# Substitutions in a minibinder against a Gemmatimonadales CoA-binding protein

Target, a CoA-binding protein from a Gemmatimonadales bacterium (possibly a single domain): MARWAPVPPDRSRLAEILRSAHRIAVVGLSRKPERPSHGVAAYLQRAGYTIIPVHPVAGVTLGERVHPDLRSAAAGGPIDIVNIFRRSEHVPALLDAMLEVNPALVWMQQGIRHSDVARRLEAAGIAVVMDRCLAVDHQFLGS

Starting binder, 63 residues: MLEFIYKFLKQNSQFFKDEEGFLRAMQTYNKYLAGISDEEFKKYEKIIKKLIKKAMKKRRKKQ

Structure prediction before any mutation:
Amino acid sequence: MARWAPVPPDRSRLAEILRSAHRIAVVGLSRKPERPSHGVAAYLQRAGYTIIPVHPVAGVTLGERVHPDLRSAAAGGPIDIVNIFRRSEHVPALLDAMLEVNPALVWMQQGIRHSDVARRLEAAGIAVVMDRCLAVDHQFLGS
Amino acid sequence: MLEFIYKFLKQNSQFFKDEEGFLRAMQTYNKYLAGISDEEFKKYEKIIKKLIKKAMKKRRKKQ
Repeated sequence: MARWAPVPPDRSRLAEILRSAHRIAVVGLSRKPERPSHGVAAYLQRAGYTIIPVHPVAGVTLGERVHPDLRSAAAGGPIDIVNIFRRSEHVPALLDAMLEVNPALVWMQQGIRHSDVARRLEAAGIAVVMDRCLAVDHQFLGS
Repeated sequence: MLEFIYKFLKQNSQFFKDEEGFLRAMQTYNKYLAGISDEEFKKYEKIIKKLIKKAMKKRRKKQ
């Protein structure tokens, strides 16, 4: 039986993915400026990424139309990175859409981990990072 | 390295919900960037918690 454990990409590989990425879907992006999801997405937007908010409540966040799900977000073009701000128990509901969208990277933010979902994504060739902050790593990867 | 990582995360404290989030980030990034094991990190945890408490208090005043 093959051992199923997530293996985060090294710094060199992450830097390459982040440099080549253009569109980041942020799942669970809050419209409240004080929430970490909003600050992280705003940072990434200022860094030059197109932010695609994904949230069940319609509207506009950071000047971008909010999409109800990942499939809707992908209709406007490829999603290079899926950045997840949903609690760990809600991550499995995203798996089928993430496999279909086929990003280069799925990034689960601080406190969000799901080993089984990570294993399945990696088996499909999708890099996974869990329990880290994309905005923090983005800043470190420029050194 | 501990001080460098602390100063860096302090400048990015808006990405952490609360003191626990900041502490978790310290543990994660010290392991990731400096190779500090969870066991070794525990030796510094009390000092780090005091620094984080001070940093988060300052953040609230600036907001």

The site combines helical target residues, including Gly39, Val40, Tyr43, Ala135, Val136, Gln139 and Phe140, with loop residues such as Pro36, Gln110, Arg132 and Cys133. The three-helix binder engages it through its first two helices and their connecting loop. All structures and binding outcomes here are computed, not measured. Each candidate is compared with the current lead, initially the starting binder.

## p.Phe15Trp + p.Arg24Tyr + p.Ala25Ser

Modeling suggests that these substitutions cost the binder much of its affinity. Binder Phe15, in helix 1, packs against target Gly39, Val40, Tyr43, Cys133 and Ala135, while positions 24 and 25 only graze target Gln110. The candidate has no reliable placement, possibly because tryptophan overfills the Phe15 site.

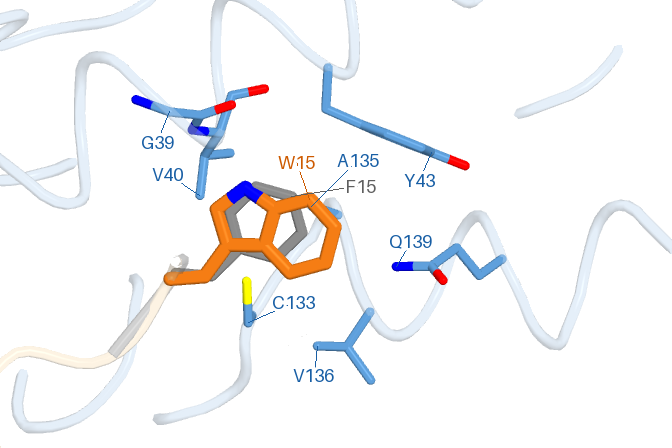
p.Phe15Trp near target Val40, Tyr43 and Cys133, with the old side chain gray, the new one orange and target residues blue. Dashes in these pictures mark polar contacts in a single prediction; a bond that most other predictions lack is treated as absent in the text.

## p.Phe8Tyr + p.Tyr29Trp

With this pair, the binder is predicted to bind far less strongly. Binder Phe8 lies against target Val136, Gln139 and Phe140, and Tyr29 hydrogen-bonds to target Asp137 and the Cys133 backbone. No dependable complex emerges. Adding a hydroxyl beside a nonpolar surface, or enlarging a hydrogen-bonding ring, could each be responsible.

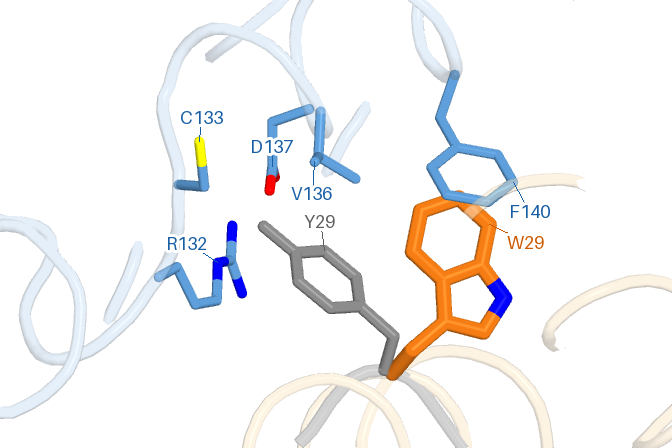
p.Tyr29Trp, overlaid on the earlier pose, near target Arg132, Cys133 and Asp137.

## p.Phe8Trp + p.Leu9Gln + p.Gln14Glu + p.Tyr32Phe

The predicted effect is a large reduction in binding. Binder Phe8 and Leu9 both meet target Val136, Tyr32 rests on target Arg132, and Gln14 has no steady partner. The candidate's position is uncertain; extra bulk and polarity beside that valine may disturb the packing.

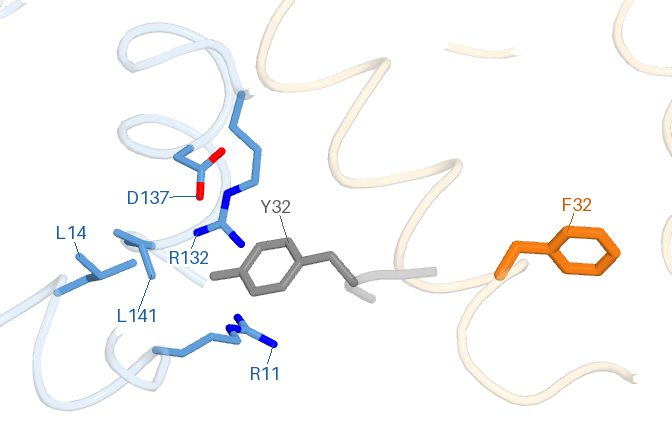
p.Tyr32Phe, overlaid on the earlier pose, near target Arg11, Arg132 and Asp137.

## p.Asn12His + p.Phe16Tyr + p.Met56Phe

Modeling indicates that the binder loses affinity. Binder Asn12 hydrogen-bonds to target Gln139, loop residue Phe16 packs on target Gln110 and Val136, and Met56 makes no stable contact. The new arrangement is unresolved, but histidine may not reproduce the amide's geometry, and the tyrosine hydroxyl may lack room.

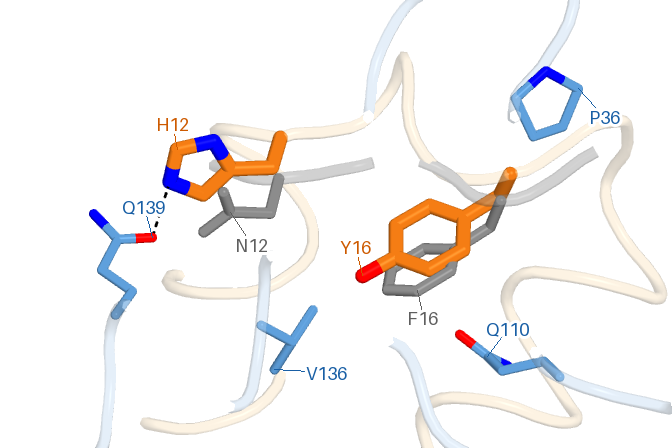
p.Phe16Tyr and p.Asn12His near target Gln110, Val136 and Gln139.

## p.Phe8His + p.Ala25Asp

Edited this way, the binder is expected to bind less strongly. Histidine replaces the nonpolar ring facing target Val136 and Phe140, and aspartate adds charge where binder Ala25 skims target Gln110. No trustworthy binding mode results, perhaps because both groups are costly to remove from water.

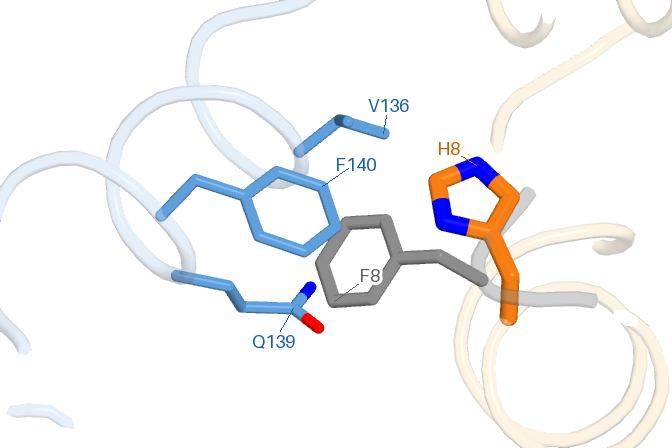
p.Phe8His near target Val136, Gln139 and Phe140.

## p.Gly21Gln + p.Thr28Arg + p.Leu33Glu + p.Arg59Trp

The computed effect is improved binding, and this candidate becomes the current lead. In binder helix 2, Glu33 keeps leucine's contact with target Phe140 and adds a salt bridge to target Arg11. Gln21 packs on target Gln110, replacing glycine's backbone hydrogen bond. Trp59, in helix 3, gains a contact with target Glu34.

These additions plausibly outweigh placing binder Arg28 beside the like charge of target Arg132, though none is tested alone. Elsewhere, binder Gln14 reaches target Gly39 and Leu9 leaves target Val136.

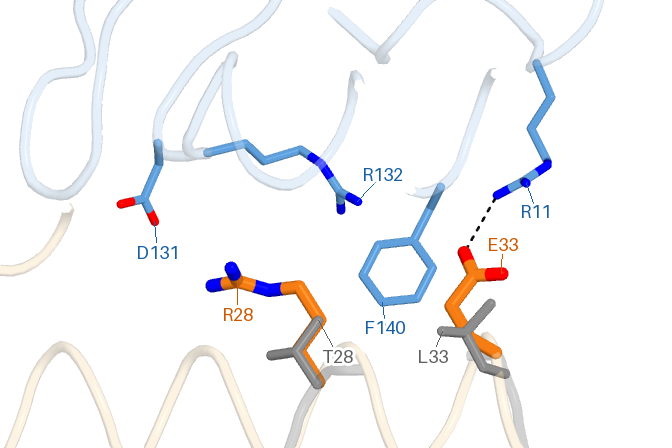
p.Thr28Arg and p.Leu33Glu near target Arg11, Arg132 and Phe140, with the old binder overlaid on the new pose.

## p.Phe16Leu + p.Arg28Glu

Modeling points to a large loss of affinity, with no credible docking. Glutamate at binder position 28 should relieve repulsion from target Arg132, although target Asp131 is also nearby. Any benefit may be outweighed by losing the binder's Phe16 ring against target Gln110.

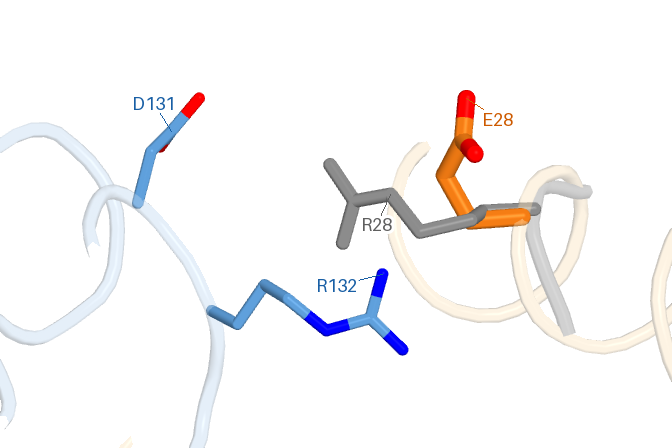
p.Arg28Glu, overlaid on the earlier pose, near target Asp131 and Arg132.

## p.Phe15Gly + p.Phe16Val

This candidate is predicted to bind far less strongly and has no well-defined position. Glycine removes the binder ring that spans target Val40, Tyr43 and Cys133, while valine shortens its neighbor facing target Gln110. Together they probably strip the interface of its central packing.

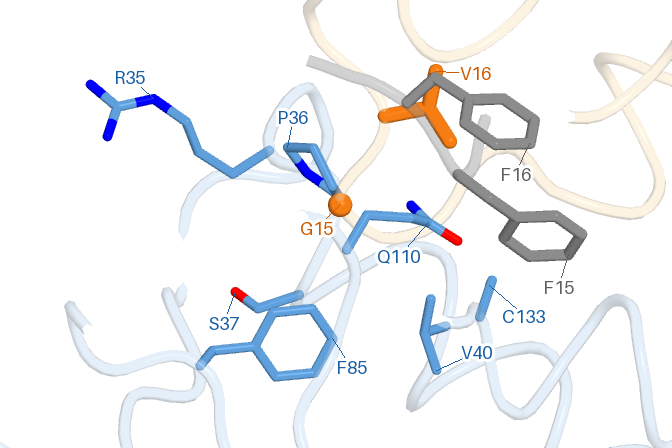
p.Phe15Gly and p.Phe16Val, overlaid on the earlier pose, near target Val40, Gln110 and Cys133.

## p.Phe4Ile + p.Gln14Lys + p.Glu33Gly

These substitutions sharply reduce predicted binding. In the current lead, Phe4 and Glu33 touch target Phe140, and Gln14 touches target Gly39. The candidate cannot be placed with confidence. Glycine cannot bridge to target Arg11 and may loosen helix 2, while lysine could be repelled by target Arg46.

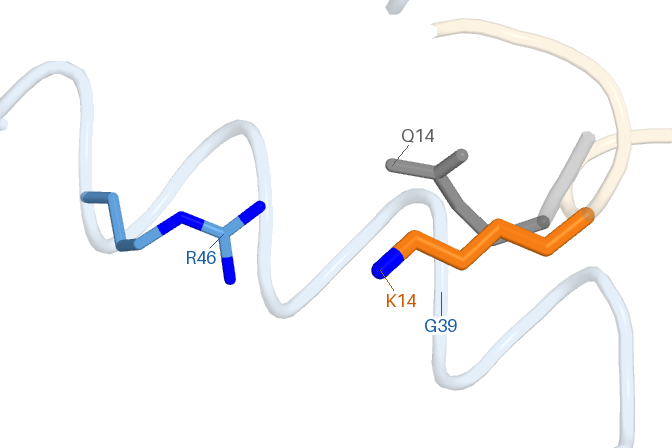
p.Gln14Lys near target Gly39 and Arg46.

## p.Phe4Ile + p.Lys17Ala + p.Leu23Phe

Modeling suggests that the binder gains affinity, and this candidate takes over as the current lead. Binder Ala17 packs on target Pro36, which lysine hardly reached; a methyl group may suit the proline ring better than a long, charged chain. Binder Phe16 also regains contact with target Val136 as Phe15 loses it.

Ile4 gives up the contact with target Phe140, which therefore appears dispensable. Position 23 has no steady target partner before or after.

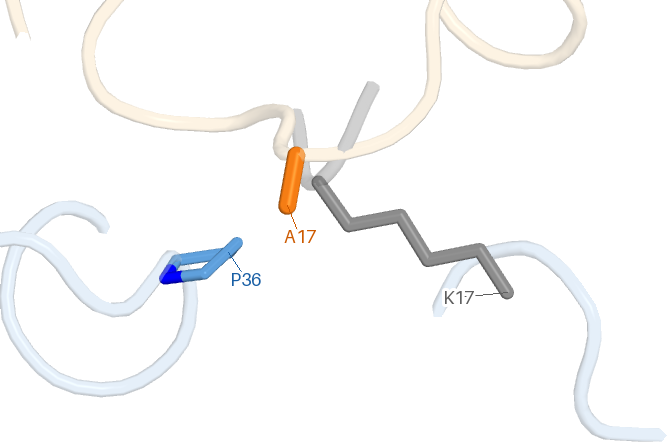
p.Lys17Ala beside target Pro36.

## p.Asn30Leu + p.Lys62Ala

With these substitutions, the binder is expected to bind more strongly, and both are carried into the current lead. Neither position steadily touches the target before or after, so contacts do not explain the gain. Leucine and alanine favor helices and might stabilize binder helices 2 and 3.

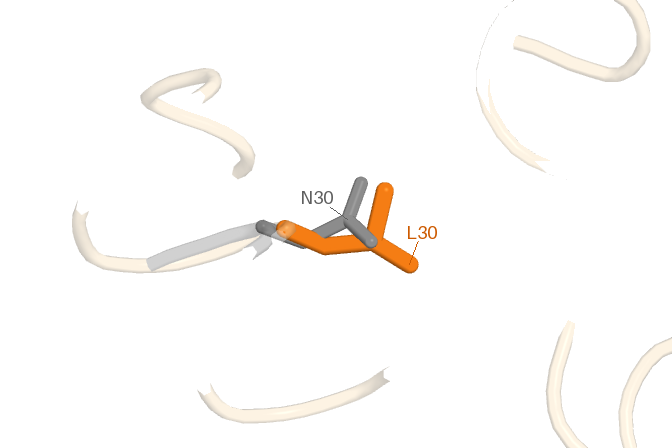
p.Asn30Leu, with no target residue close enough to draw.

## p.Phe15Ile + p.Phe41Ile + p.Glu45Ala + p.Gln63Glu

Computed binding falls steeply, and the complex is poorly defined. Branched isoleucine probably cannot match the flat Phe15 ring against target Val40 and Tyr43. Glu63 also puts negative charge where the binder's terminal glutamine touches target Glu34. Binder Phe41 and Glu45, in helix 3, have no regular target contacts.

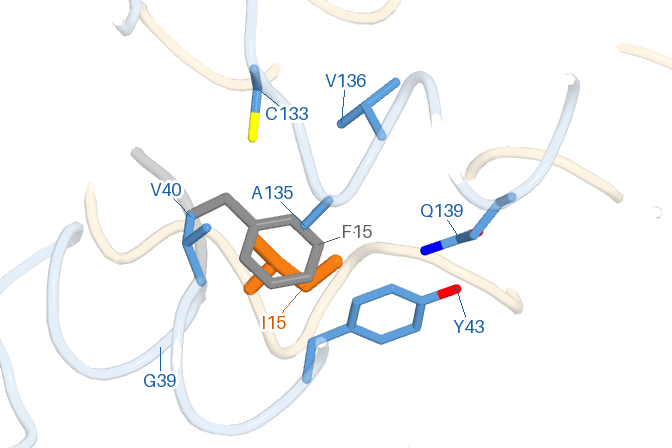
p.Phe15Ile near target Val40, Tyr43 and Cys133.

## p.Gln14Leu + p.Phe16Val + p.Arg28Ala

Modeling predicts a large loss of affinity, without a settled orientation. Binder Gln14 contacts target Gly39, Phe16 spans target Gln110 and Val136, and Arg28 now packs on target Trp4. Alanine removes the like charge beside target Arg132, but shortening positions 16 and 28 probably sacrifices useful packing.

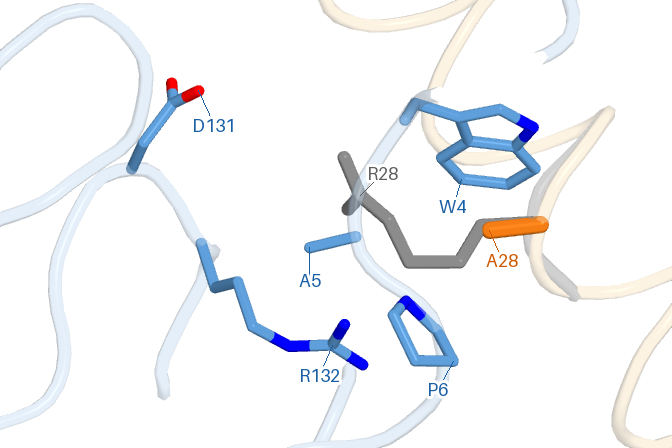
p.Arg28Ala, overlaid on the earlier pose, near target Trp4 and Arg132.

## p.Phe16Asp + p.Gln21Lys + p.Tyr29His

So edited, the binder is predicted to bind much less strongly, and its placement is unreliable. Aspartate introduces charge where binder Phe16 covers target Val136, a likely penalty. Lysine replaces the glutamine against target Gln110, and histidine shrinks binder Tyr29, which now packs on target Phe140.

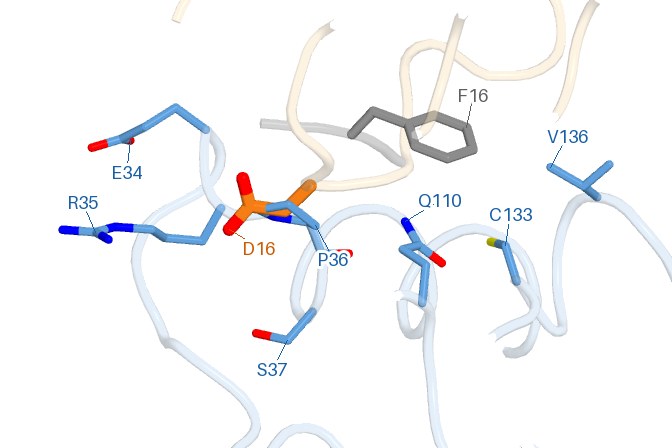
p.Phe16Asp, overlaid on the earlier pose, near target Pro36, Gln110 and Val136.

## p.Phe16His + p.Arg28Lys + p.Tyr29Phe + p.Glu45Tyr

The modeled effect is greatly reduced binding, with no convincing complex. Lysine keeps the charge beside target Arg132, phenylalanine keeps a ring for target Phe140, and binder Glu45 has no contact to lose. Polar histidine replacing the Phe16 ring against target Val136 is a plausible, unisolated cause.

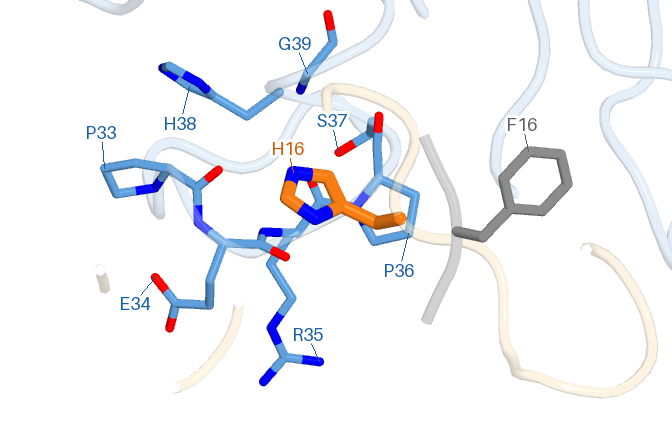
p.Phe16His, overlaid on the earlier pose, near target Glu34, Arg35 and Pro36.

## p.Gln14Lys + p.Gln27Glu + p.Glu33Ala + p.Lys58Glu

Modeling suggests that the binder loses affinity. Binder Lys14 trades packing on target Gly39 for a position near positively charged target Arg46. Glu27 drops glutamine's contacts with target Met1 and Trp4, and Ala33 loses both the target Arg11 salt bridge and the Phe140 contact. Position 58 remains unengaged. Repulsion and lost contacts probably both contribute.

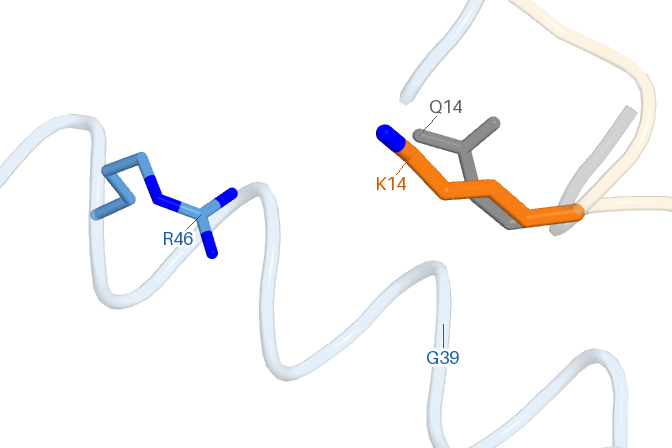
p.Gln14Lys near target Gly39 and Arg46.

## p.Phe16Leu + p.Tyr29Met + p.Glu45Lys + p.Gln63Asn

This candidate is expected to bind far less strongly, and it shifts on the target. Binder Leu16 keeps target Val136 but exchanges Gln110 for Cys133. Met29 still touches target Phe140, Asn63 loses target Glu34, and Lys45 remains unengaged.

Binder Phe15 loses its backbone hydrogen bond to target Gln110 and its Cys133 contact, while Ala17 leaves target Pro36. New contacts, including a salt bridge from binder Arg28 to target Asp137, apparently fail to compensate.

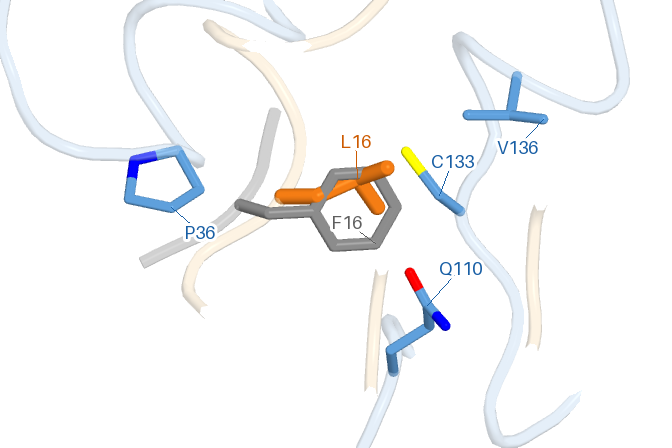
p.Phe16Leu near target Gln110, Cys133 and Val136.

## The best design

Final sequence: MLEIIYKFLKQNSQFFADEEQFFRAMQRYLKYEAGISDEEFKKYEKIIKKLIKKAMKKWRKAQ

The best design carries p.Phe4Ile + p.Lys17Ala + p.Gly21Gln + p.Leu23Phe + p.Thr28Arg + p.Asn30Leu + p.Leu33Glu + p.Arg59Trp + p.Lys62Ala. It is predicted to bind far better than the starting binder, with a confidently modeled interface. Trp59's contact with target Glu34 does not persist.

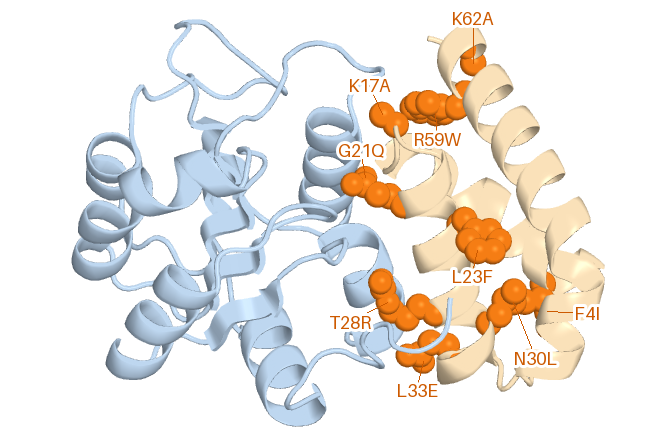
The final complex, with the target pale blue, the binder pale orange and side chains that differ from the start as orange spheres.

## What the predictions favor

The predictions favor phenylalanine at binder positions 15 and 16, the first against target Gly39, Val40, Tyr43, Cys133 and Ala135, the second across target Gln110 and Val136. Every candidate altering either fares worse, although each carries other substitutions too.

Around this core, they favor binder Phe8 on target Val136, Asn12's amide bonded to target Gln139, small Ala17 on target Pro36, and Tyr29's ring on target Phe140. Acidic binder Glu33 complements target Arg11. Neutral glutamines at binder positions 14, 21, 27 and 63 meet target Gly39, Gln110, Trp4 and Glu34, respectively. Binder Arg28 is tolerated near target Arg132, perhaps because it packs on target Trp4.

The predictions argue against resizing the central rings or making them polar, placing positive charge near target Arg46, and removing the acid that pairs with target Arg11.